Minibinder mutations against a bacterial 2Fe-2S iron-sulfur cluster-binding protein

The starting design is an 88-residue helical minibinder that rests its third and fourth helices against a bacterial 2Fe-2S iron-sulfur cluster-binding protein. All structures and binding effects here are computational predictions, with no experimental measurements behind them.

Target sequence: MPNIKYVTPDGTALELEAIDNETVMATARRNGIAGIDGECGGEMTCCTCHVIVAPEWFAKVGGPGPEEAELLEMVPAPTPTSRLSCQLHIHEGVDGLIVRIPDSQI

Starting design: LSRFLREVLRFIAENPSEFARNYDYVLREVLRFLERSSLDEIMEFMKSLMPVIRALKRDYPKDERAIERAKQLFVEALILHMRKKRAQ

Folding the sequences together gives this model.
């Protein structure tokens, strides 16, 4: 199963094993990771699952679609590699994916 | 979505400069209403506000203040939703 690395705001890295077809948000939530709220549960009606994709991974996972991009305008500190983690689906091609948890979701 | 919230959305879409000028009042009235609304209604309001923001960008692209205030209203509704959910 793919492993995903979550870098917390203090710089600590937590490596978690995903379940097939999980999202980056779902893996974090199942393992109790602080800082990814997922208020809408991945319904794309909120913006509280914001993560920052490591630049070396961004080319592989790609950018947000139009609806996700609109919600990302609402996060406090968007970056060029920001994504909503509920939209990042995990598969074997992203084993070792690195995401950073922002300081706050609102 | 309730009639009050639909009227607020229409007001924003059709009167963006006036919305921006009266933002503090509109925000207060919306939050007072949402305090008594279900969690589902607050989320529906947020979802319905996104096409209004999109329309403002399309139809009033130079009214940056109104666009930013509409985004602020979205965030304030989200904050209220989070607070109410945690109080359950």
């Amino acid at each position: 199963m793919p492993n995903i690395k979550y870098v917390t705001p203090d710089g600590t890295a937590l490596e978690l094993e995903a379940i097939d077809n999980e999202t980056v948000m779902a893996t974090a939530r199942r393992n109790g990771i602080a800082g990814i709220d997922g208020e809408c549960g991945g319904e794309m009606t909120c913006c509280t699952c914001h993560v920052i994709v490591a630049p070396e991974w961004f080319a592989k996972v790609g950018g947000p679609g139009p609806e996700e991009a609109e919600l990302l305008e609402m996060v406090p500190a968007p970056t060029p590699t920001s994504r909503l983690s509920c939209q990042l689906h995990i598969h074997e091609g992203v084993d070792g994916l690195i995401v950073r948890i922002p300081d706050s979701q609102i | 979505l309730s009639r009050f919230l639909r009227e607020v959305l229409r007001f924003i879409a059709e009167n963006p400069s006036e919305f921006a000028r009266n933002y503090d009042y509109v925000l207060r009235e919306v939050l007072r209403f949402l305090e008594r609304s279900s969690l589902d209604e607050i989320m529906e309001f947020m979802k319905s506000l996104m096409p209004v923001i999109r329309a403002l960008k399309r139809d009033y692209p130079k009214d940056e203040r109104a666009i930013e205030r509409a985004k602020q209203l979205f965030v304030e509704a989200l904050i209220l939703h989070m607070r109410k959910k945690r109080a359950q």

One side of the target site is helical, with hydrophobic Leu71 and Met74 beside acidic Glu70 and Glu73. The binder covers the hydrophobic pair with Met50 and Phe74, while its Arg54 forms a salt bridge to target Glu70 and its Lys57 and Lys71 pair with target Glu73.

The other side consists of target loops, including Glu39, Cys40, Thr45, Cys46, Thr48 and Ile106. The binder meets them with Met43, Met46 and Lys47 from helix 3 and Leu78, Ile79, His81 and Met82 from helix 4. Every mutation below is in the binder, and each mutant is built from and compared with the running best, initially the starting design.

The predicted effect of Lys71→Val with Met82→Tyr is that binding gets much weaker. Both sit in helix 4, where Lys71 lies against target Glu73 and Met74 and Met82 against target Glu39 and Ile106. Valine cannot form the lysine's salt bridge, and tyrosine is bulkier and stiffer than methionine. The mutant cannot be placed reliably on the target, so its contacts are unknown and neither mutation can be singled out.

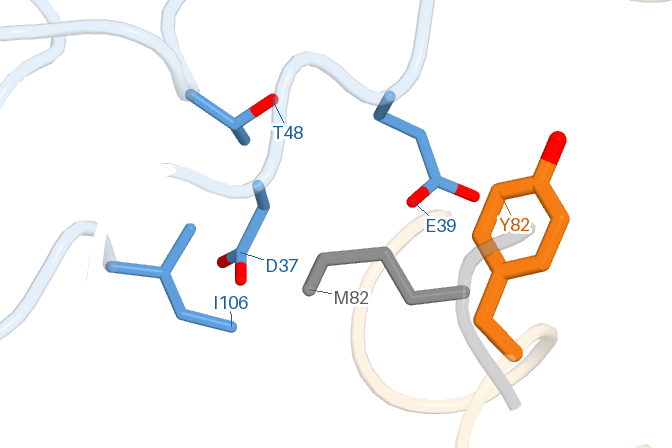
Met82→Tyr near target Asp37, Glu39, Thr48 and Ile106, with the mutant laid onto the earlier design's pose; in the close-ups the old side chain is gray, the new one orange and target residues blue. Throughout, dashed lines are the polar contacts of just the one model drawn; the discussion ignores those that don't recur across predictions.

The Ile79→Val mutant is predicted to bind the target about as well as the running best. Isoleucine at this helix 4 position rests on target Ile106, whereas valine, one carbon smaller, only grazes it. That bit of hydrophobic contact apparently contributes little. With nothing gained, Ile79 stays.

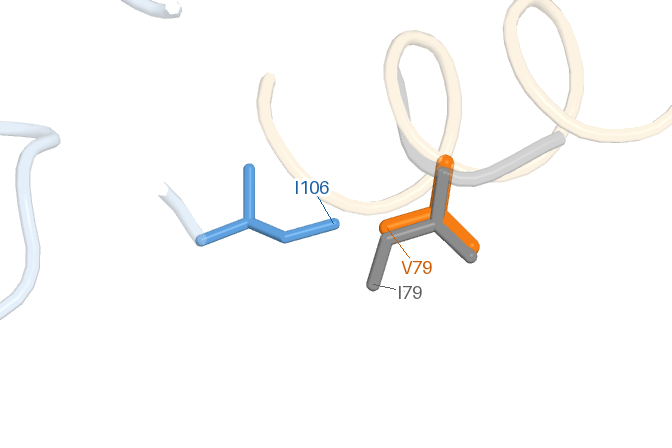
Ile79→Val beside target Ile106.

After Arg54→Gln and Leu78→Ile, the predicted affinity is much lower. In helix 3, glutamine still touches target Glu70, but with a neutral hydrogen bond in place of a salt bridge. In helix 4, leucine reaches target Glu39, Thr48 and Ile106, while isoleucine, which branches closer to the backbone, keeps only Ile106. Lost charge pairing, poorer packing or both could be responsible.

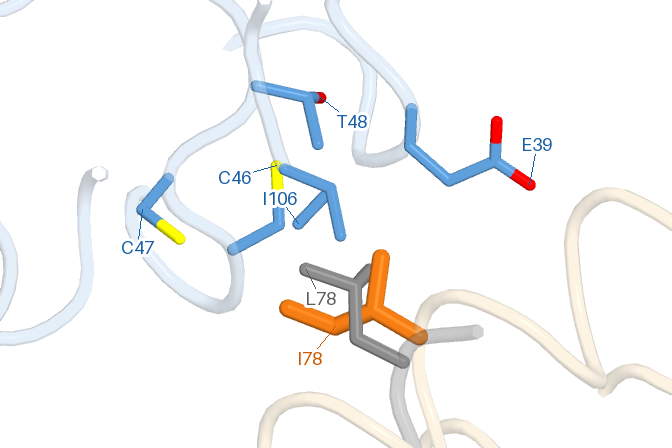
Leu78→Ile with target Glu39, Cys46, Cys47, Thr48 and Ile106.

Lys57→Asp pushes computed binding sharply downward. The helix 3 lysine forms a salt bridge with target Glu73, and aspartate puts a negative charge close to that same carboxylate. Trading attraction for repulsion is the probable cause.

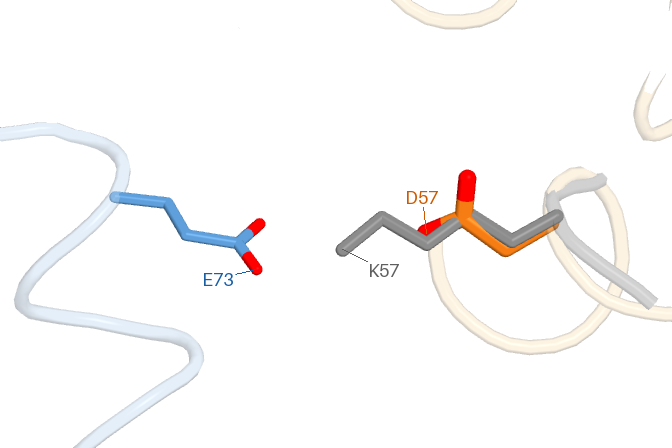
Lys57→Asp beside target Glu73.

The predicted effect of Glu14→Arg with Phe74→His is weaker binding. Position 14, in helix 1, makes no lasting contact with the target as either residue. In helix 4, Phe74 covers target Leu71 and Met74; histidine keeps Met74 and hydrogen-bonds to the backbone of target Thr45, but leaves Leu71. A smaller, polar ring plausibly suits this hydrophobic patch less well, although an indirect effect of Arg14 cannot be excluded.

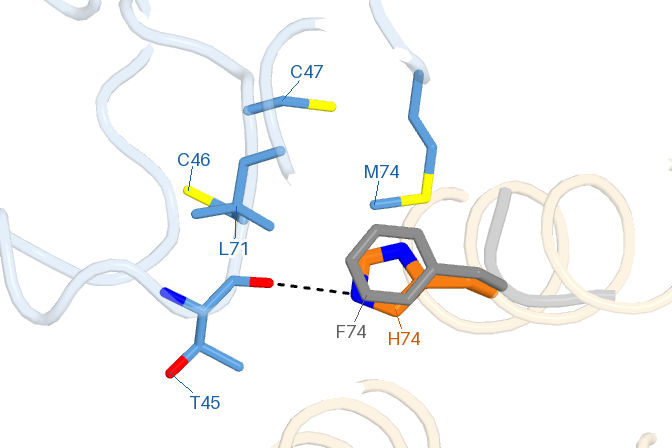
Phe74→His with target Thr45, Cys46, Cys47, Leu71 and Met74.

The mutant with Met50→Glu and Lys85→Arg is predicted to be a far worse binder than the running best. Met50, in helix 3, spans target Glu70, Leu71 and Met74. Glutamate retains only Leu71 and brings its charge near target Glu67. In helix 4, arginine lies against target Glu39, which Lys85 only brushes. Putting an acid in a hydrophobic spot next to another acid looks the likelier problem, though this pair alone cannot settle it.

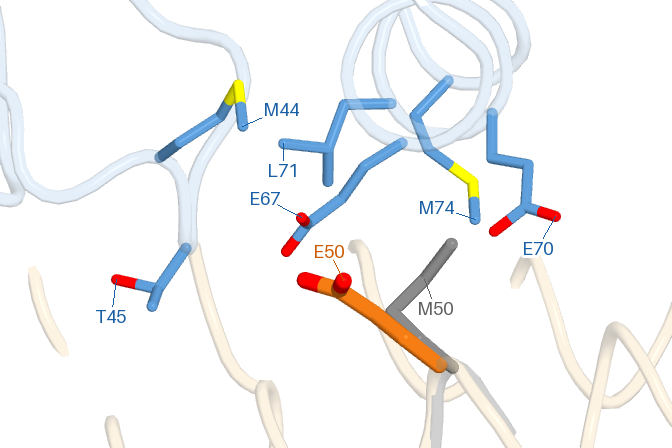
Met50→Glu with target Met44, Thr45, Glu67, Glu70, Leu71 and Met74.

After Arg86→Tyr, the modelled affinity is lower. Near the end of helix 4, arginine makes glancing contact with target Asp37, and tyrosine is similarly marginal at target Glu39. The surrounding contacts change more: binder Lys85 gains a salt bridge to Glu39, but binder Leu78 loses its packing there and His81 its hydrogen bond. That rearrangement, or the removal of a positive charge near acidic residues, may explain the drop.

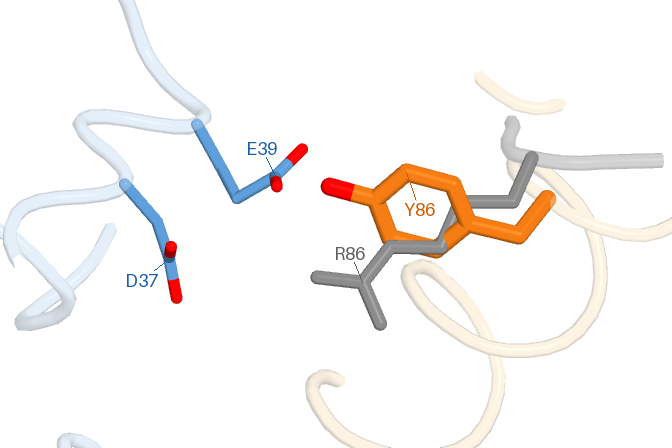
Arg86→Tyr near target Asp37 and Glu39.

Together, Ile53→Lys and Met82→Lys push predicted binding downward. Ile53 in helix 3 hardly reaches target Met74, whereas lysine rests on it and pairs with target Glu73. Lys82 keeps methionine's contacts with target Glu39 and Ile106 and adds a salt bridge to target Asp37. However, binder Lys71 loses its own bridge to Glu73. Lys53 may simply compete for an acid that already has partners, but the contacts do not fully explain the result.

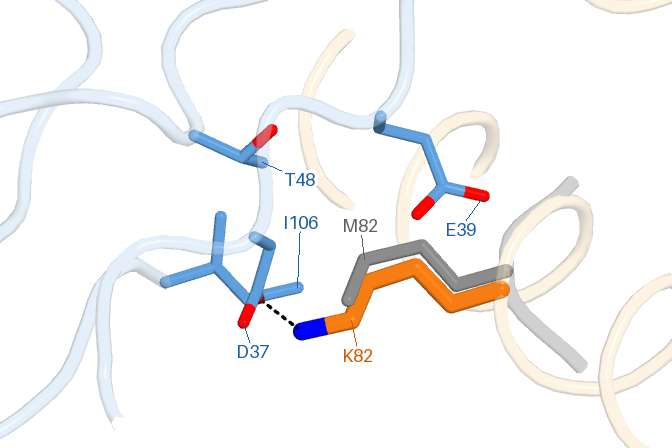
Met82→Lys with target Asp37, Glu39, Thr48 and Ile106.

The expected effect of Lys71→Asn with Arg86→Lys is much weaker binding. Asparagine still touches target Met74, but is short and neutral and gives up both the packing and the salt bridge at target Glu73. Lys86 keeps its charge while losing arginine's faint contact with target Asp37. Position 71 is the main suspect, since it loses more.

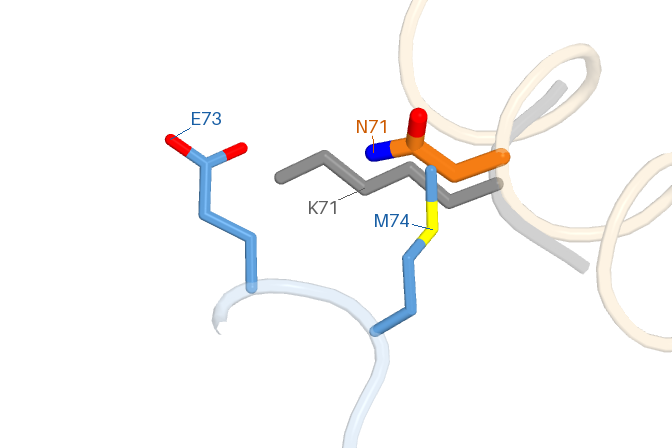
Lys71→Asn beside target Glu73 and Met74.

The Lys85→Arg mutant is predicted to bind the target better than the running best. Where lysine only brushes target Glu39, arginine lies against it and forms a salt bridge, probably helped by its longer reach and broad guanidinium group. A backbone hydrogen bond also appears between binder Met82 and Glu39. Arg85 is carried forward into the new running best, and its effect alone points to Met50→Glu as the liability in the earlier pair.

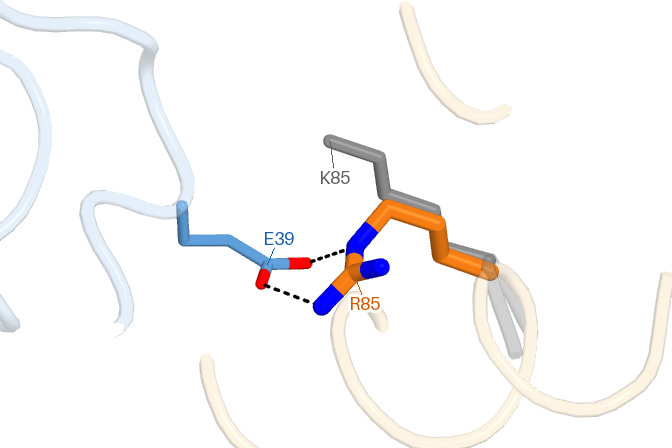
Lys85→Arg beside target Glu39.

After Met50→Trp, the computed affinity is much lower. Tryptophan touches the same target residues as methionine: Glu70, Leu71 and Met74. Yet binder Met43 comes away from target Thr45, binder Met46 from target Cys46, and binder Lys71 no longer lies along target Glu73. A new salt bridge from binder Lys47 to target Glu43 does not compensate. The large, rigid ring seems to disturb how its neighbours sit, so hydrophobicity alone is not enough here.

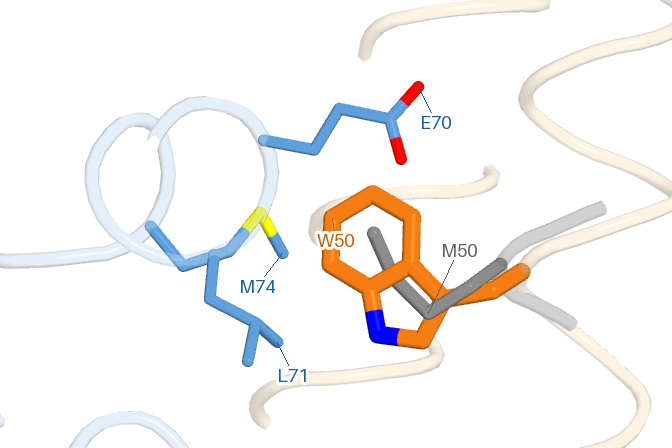
Met50→Trp with target Glu70, Leu71 and Met74.

Lys47→Thr with His81→Trp pushes modelled binding far downward. Threonine in helix 3 keeps lysine's contact with target Thr45. Tryptophan in helix 4 spreads over target Asp37, Glu39 and Thr48, but lacks histidine's hydrogen bond to Glu39. The whole binder shifts: its Met43 and Met46 lose contacts with the target loops, while its Met50, Arg54 and Lys57 find new partners. The bulkier ring may drive the movement, though the two mutations are not tested apart.

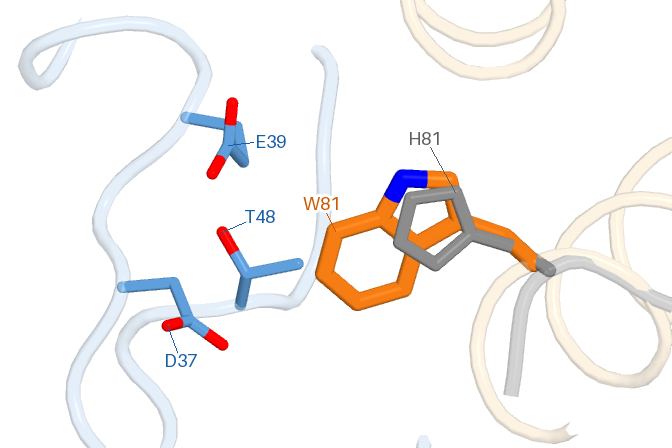
His81→Trp with target Asp37, Glu39 and Thr48, with the old binder laid onto the new pose.

The predicted effect of Arg21→Glu with Met43→Phe is stronger binding. Position 21, in helix 2, has no stable target contact before or after. In helix 3, Met43 of the running best touches target Cys40 and Thr45, while phenylalanine lies on Glu39 and Cys40. Binder Met82 gains contact with target Asp37 and loses the backbone hydrogen bond to Glu39. A flat ring may fit this loop better, but the credit belongs to the pair, and both mutations are carried forward.

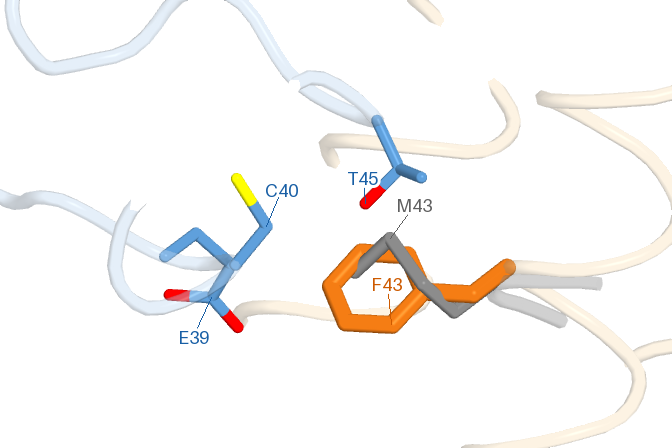
Met43→Phe with target Glu39, Cys40 and Thr45.

The Lys71→Ser mutant is expected to be a much worse binder than the running best. Like asparagine, serine keeps contact with target Met74 but loses the packing and salt bridge at target Glu73. This time no other mutation is involved. Together with the valine and asparagine mutants, it suggests that position 71 needs lysine's length, its charge or both.

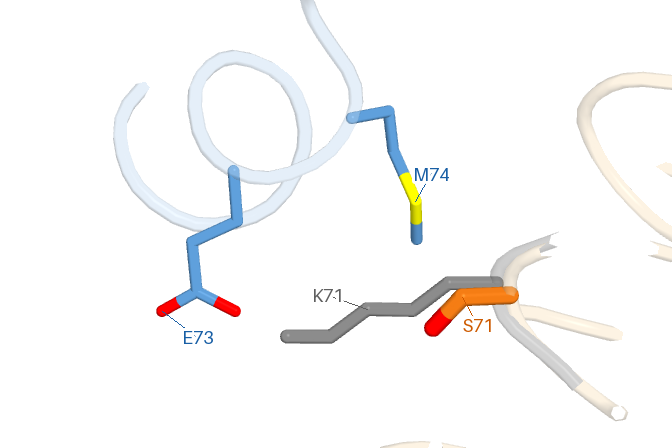
Lys71→Ser beside target Glu73 and Met74.

After Arg54→Glu, the predicted affinity is far lower. Glutamate still touches target Glu70, but the salt bridge gives way to a negative charge close to both Glu70 and Glu73. Binder Met82 also slips off target Asp37. Repulsion probably adds to the loss of charge pairing, which the earlier glutamine mutant also suffers.

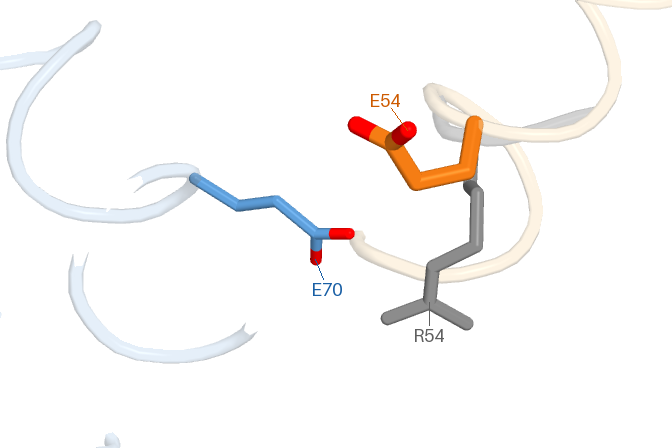
Arg54→Glu beside target Glu70.

Phe43→Ile with Met82→Arg pushes computed binding steeply downward. Isoleucine gives up the ring's contacts with target Glu39 and Cys40 and just skims target Thr45. Arg82 looks well connected, pairing with target Asp37, lying on Glu39 and Thr48, and hydrogen-bonding to the backbone of Ile106. Binder Val75 and Leu78 also gain contact with Ile106. However, binder Arg85 loses its packing on Glu39 and approaches the like charge of target Arg29, and binder Lys71 loses its packing on target Glu73. Either mutation could be responsible.

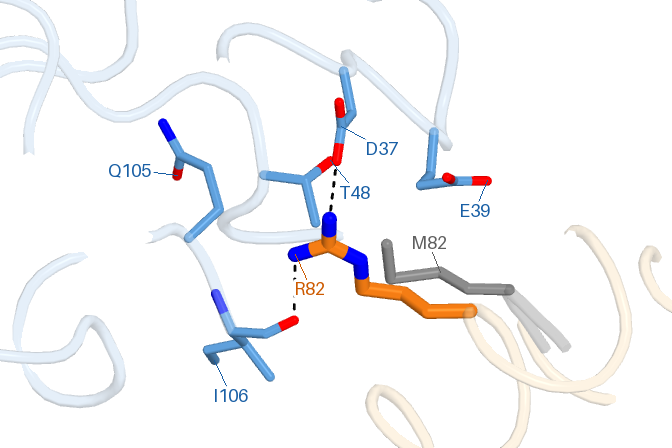
Met82→Arg with target Asp37, Glu39, Thr48, Gln105 and Ile106.

The computed effect of Met46→Ser is much weaker binding. In the running best, this helix 3 methionine only grazes target Thr45 and Cys46, and serine makes no persistent contact. Binder Phe43 gains contact with target Cys46 and binder Leu78 with target Ile106, but across the site Met50, Lys71 and Phe74 of the binder lose packing on target Glu70, Glu73 and Leu71, respectively. Met46 may therefore matter as support for its neighbours more than through direct contact.

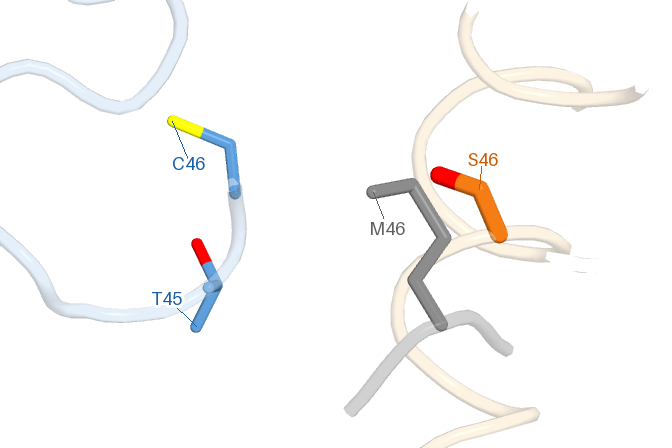
Met46→Ser near target Thr45 and Cys46.

The best design overall carries Arg21→Glu, Met43→Phe and Lys85→Arg, and is predicted to bind far better than the starting design. Its interface is modelled with confidence, and its unchanged Arg86 now forms a salt bridge with target Asp37.

Final design: LSRFLREVLRFIAENPSEFAENYDYVLREVLRFLERSSLDEIFEFMKSLMPVIRALKRDYPKDERAIERAKQLFVEALILHMRKRRAQ

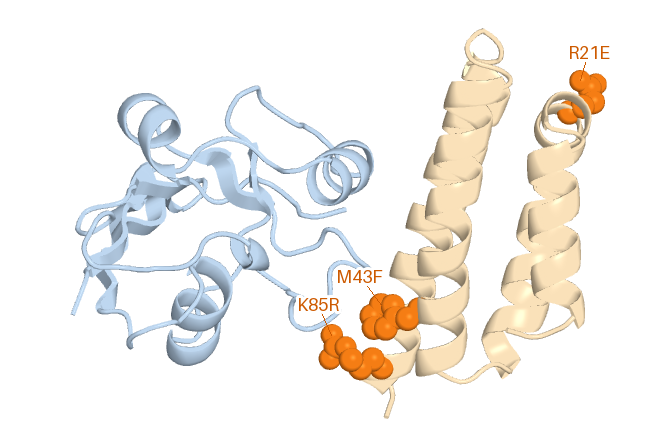
The whole final complex, with the target pale blue, the binder pale orange and the side chains that differ from the start as orange spheres.

The predictions favor a binder with a hydrophobic centre flanked by long, positive side chains. On the target's helical side, that means binder Arg54 against Glu70 and binder Lys57 and Lys71 against Glu73, with binder Met50 and Phe74 covering target Leu71 and Met74. On the loop side, they favor binder Arg85 and His81 at target Glu39, Arg86 near target Asp37, and nonpolar Met46, Leu78 and Met82. Phe43 is favored in company with Glu21, and position 79 accepts isoleucine or valine.

The predictions argue against acids at binder positions 50, 54 and 57, short neutral residues at 71, tryptophan at 50, serine at 46 and tyrosine at 86. Histidine at 74, isoleucine at 43 or 78, tryptophan at 81 and the replacements of Met82 are also suspect, though each is seen only alongside another mutation. Acidic as the site is, an added salt bridge is no guarantee of a predicted gain, especially when it comes at the expense of existing contacts.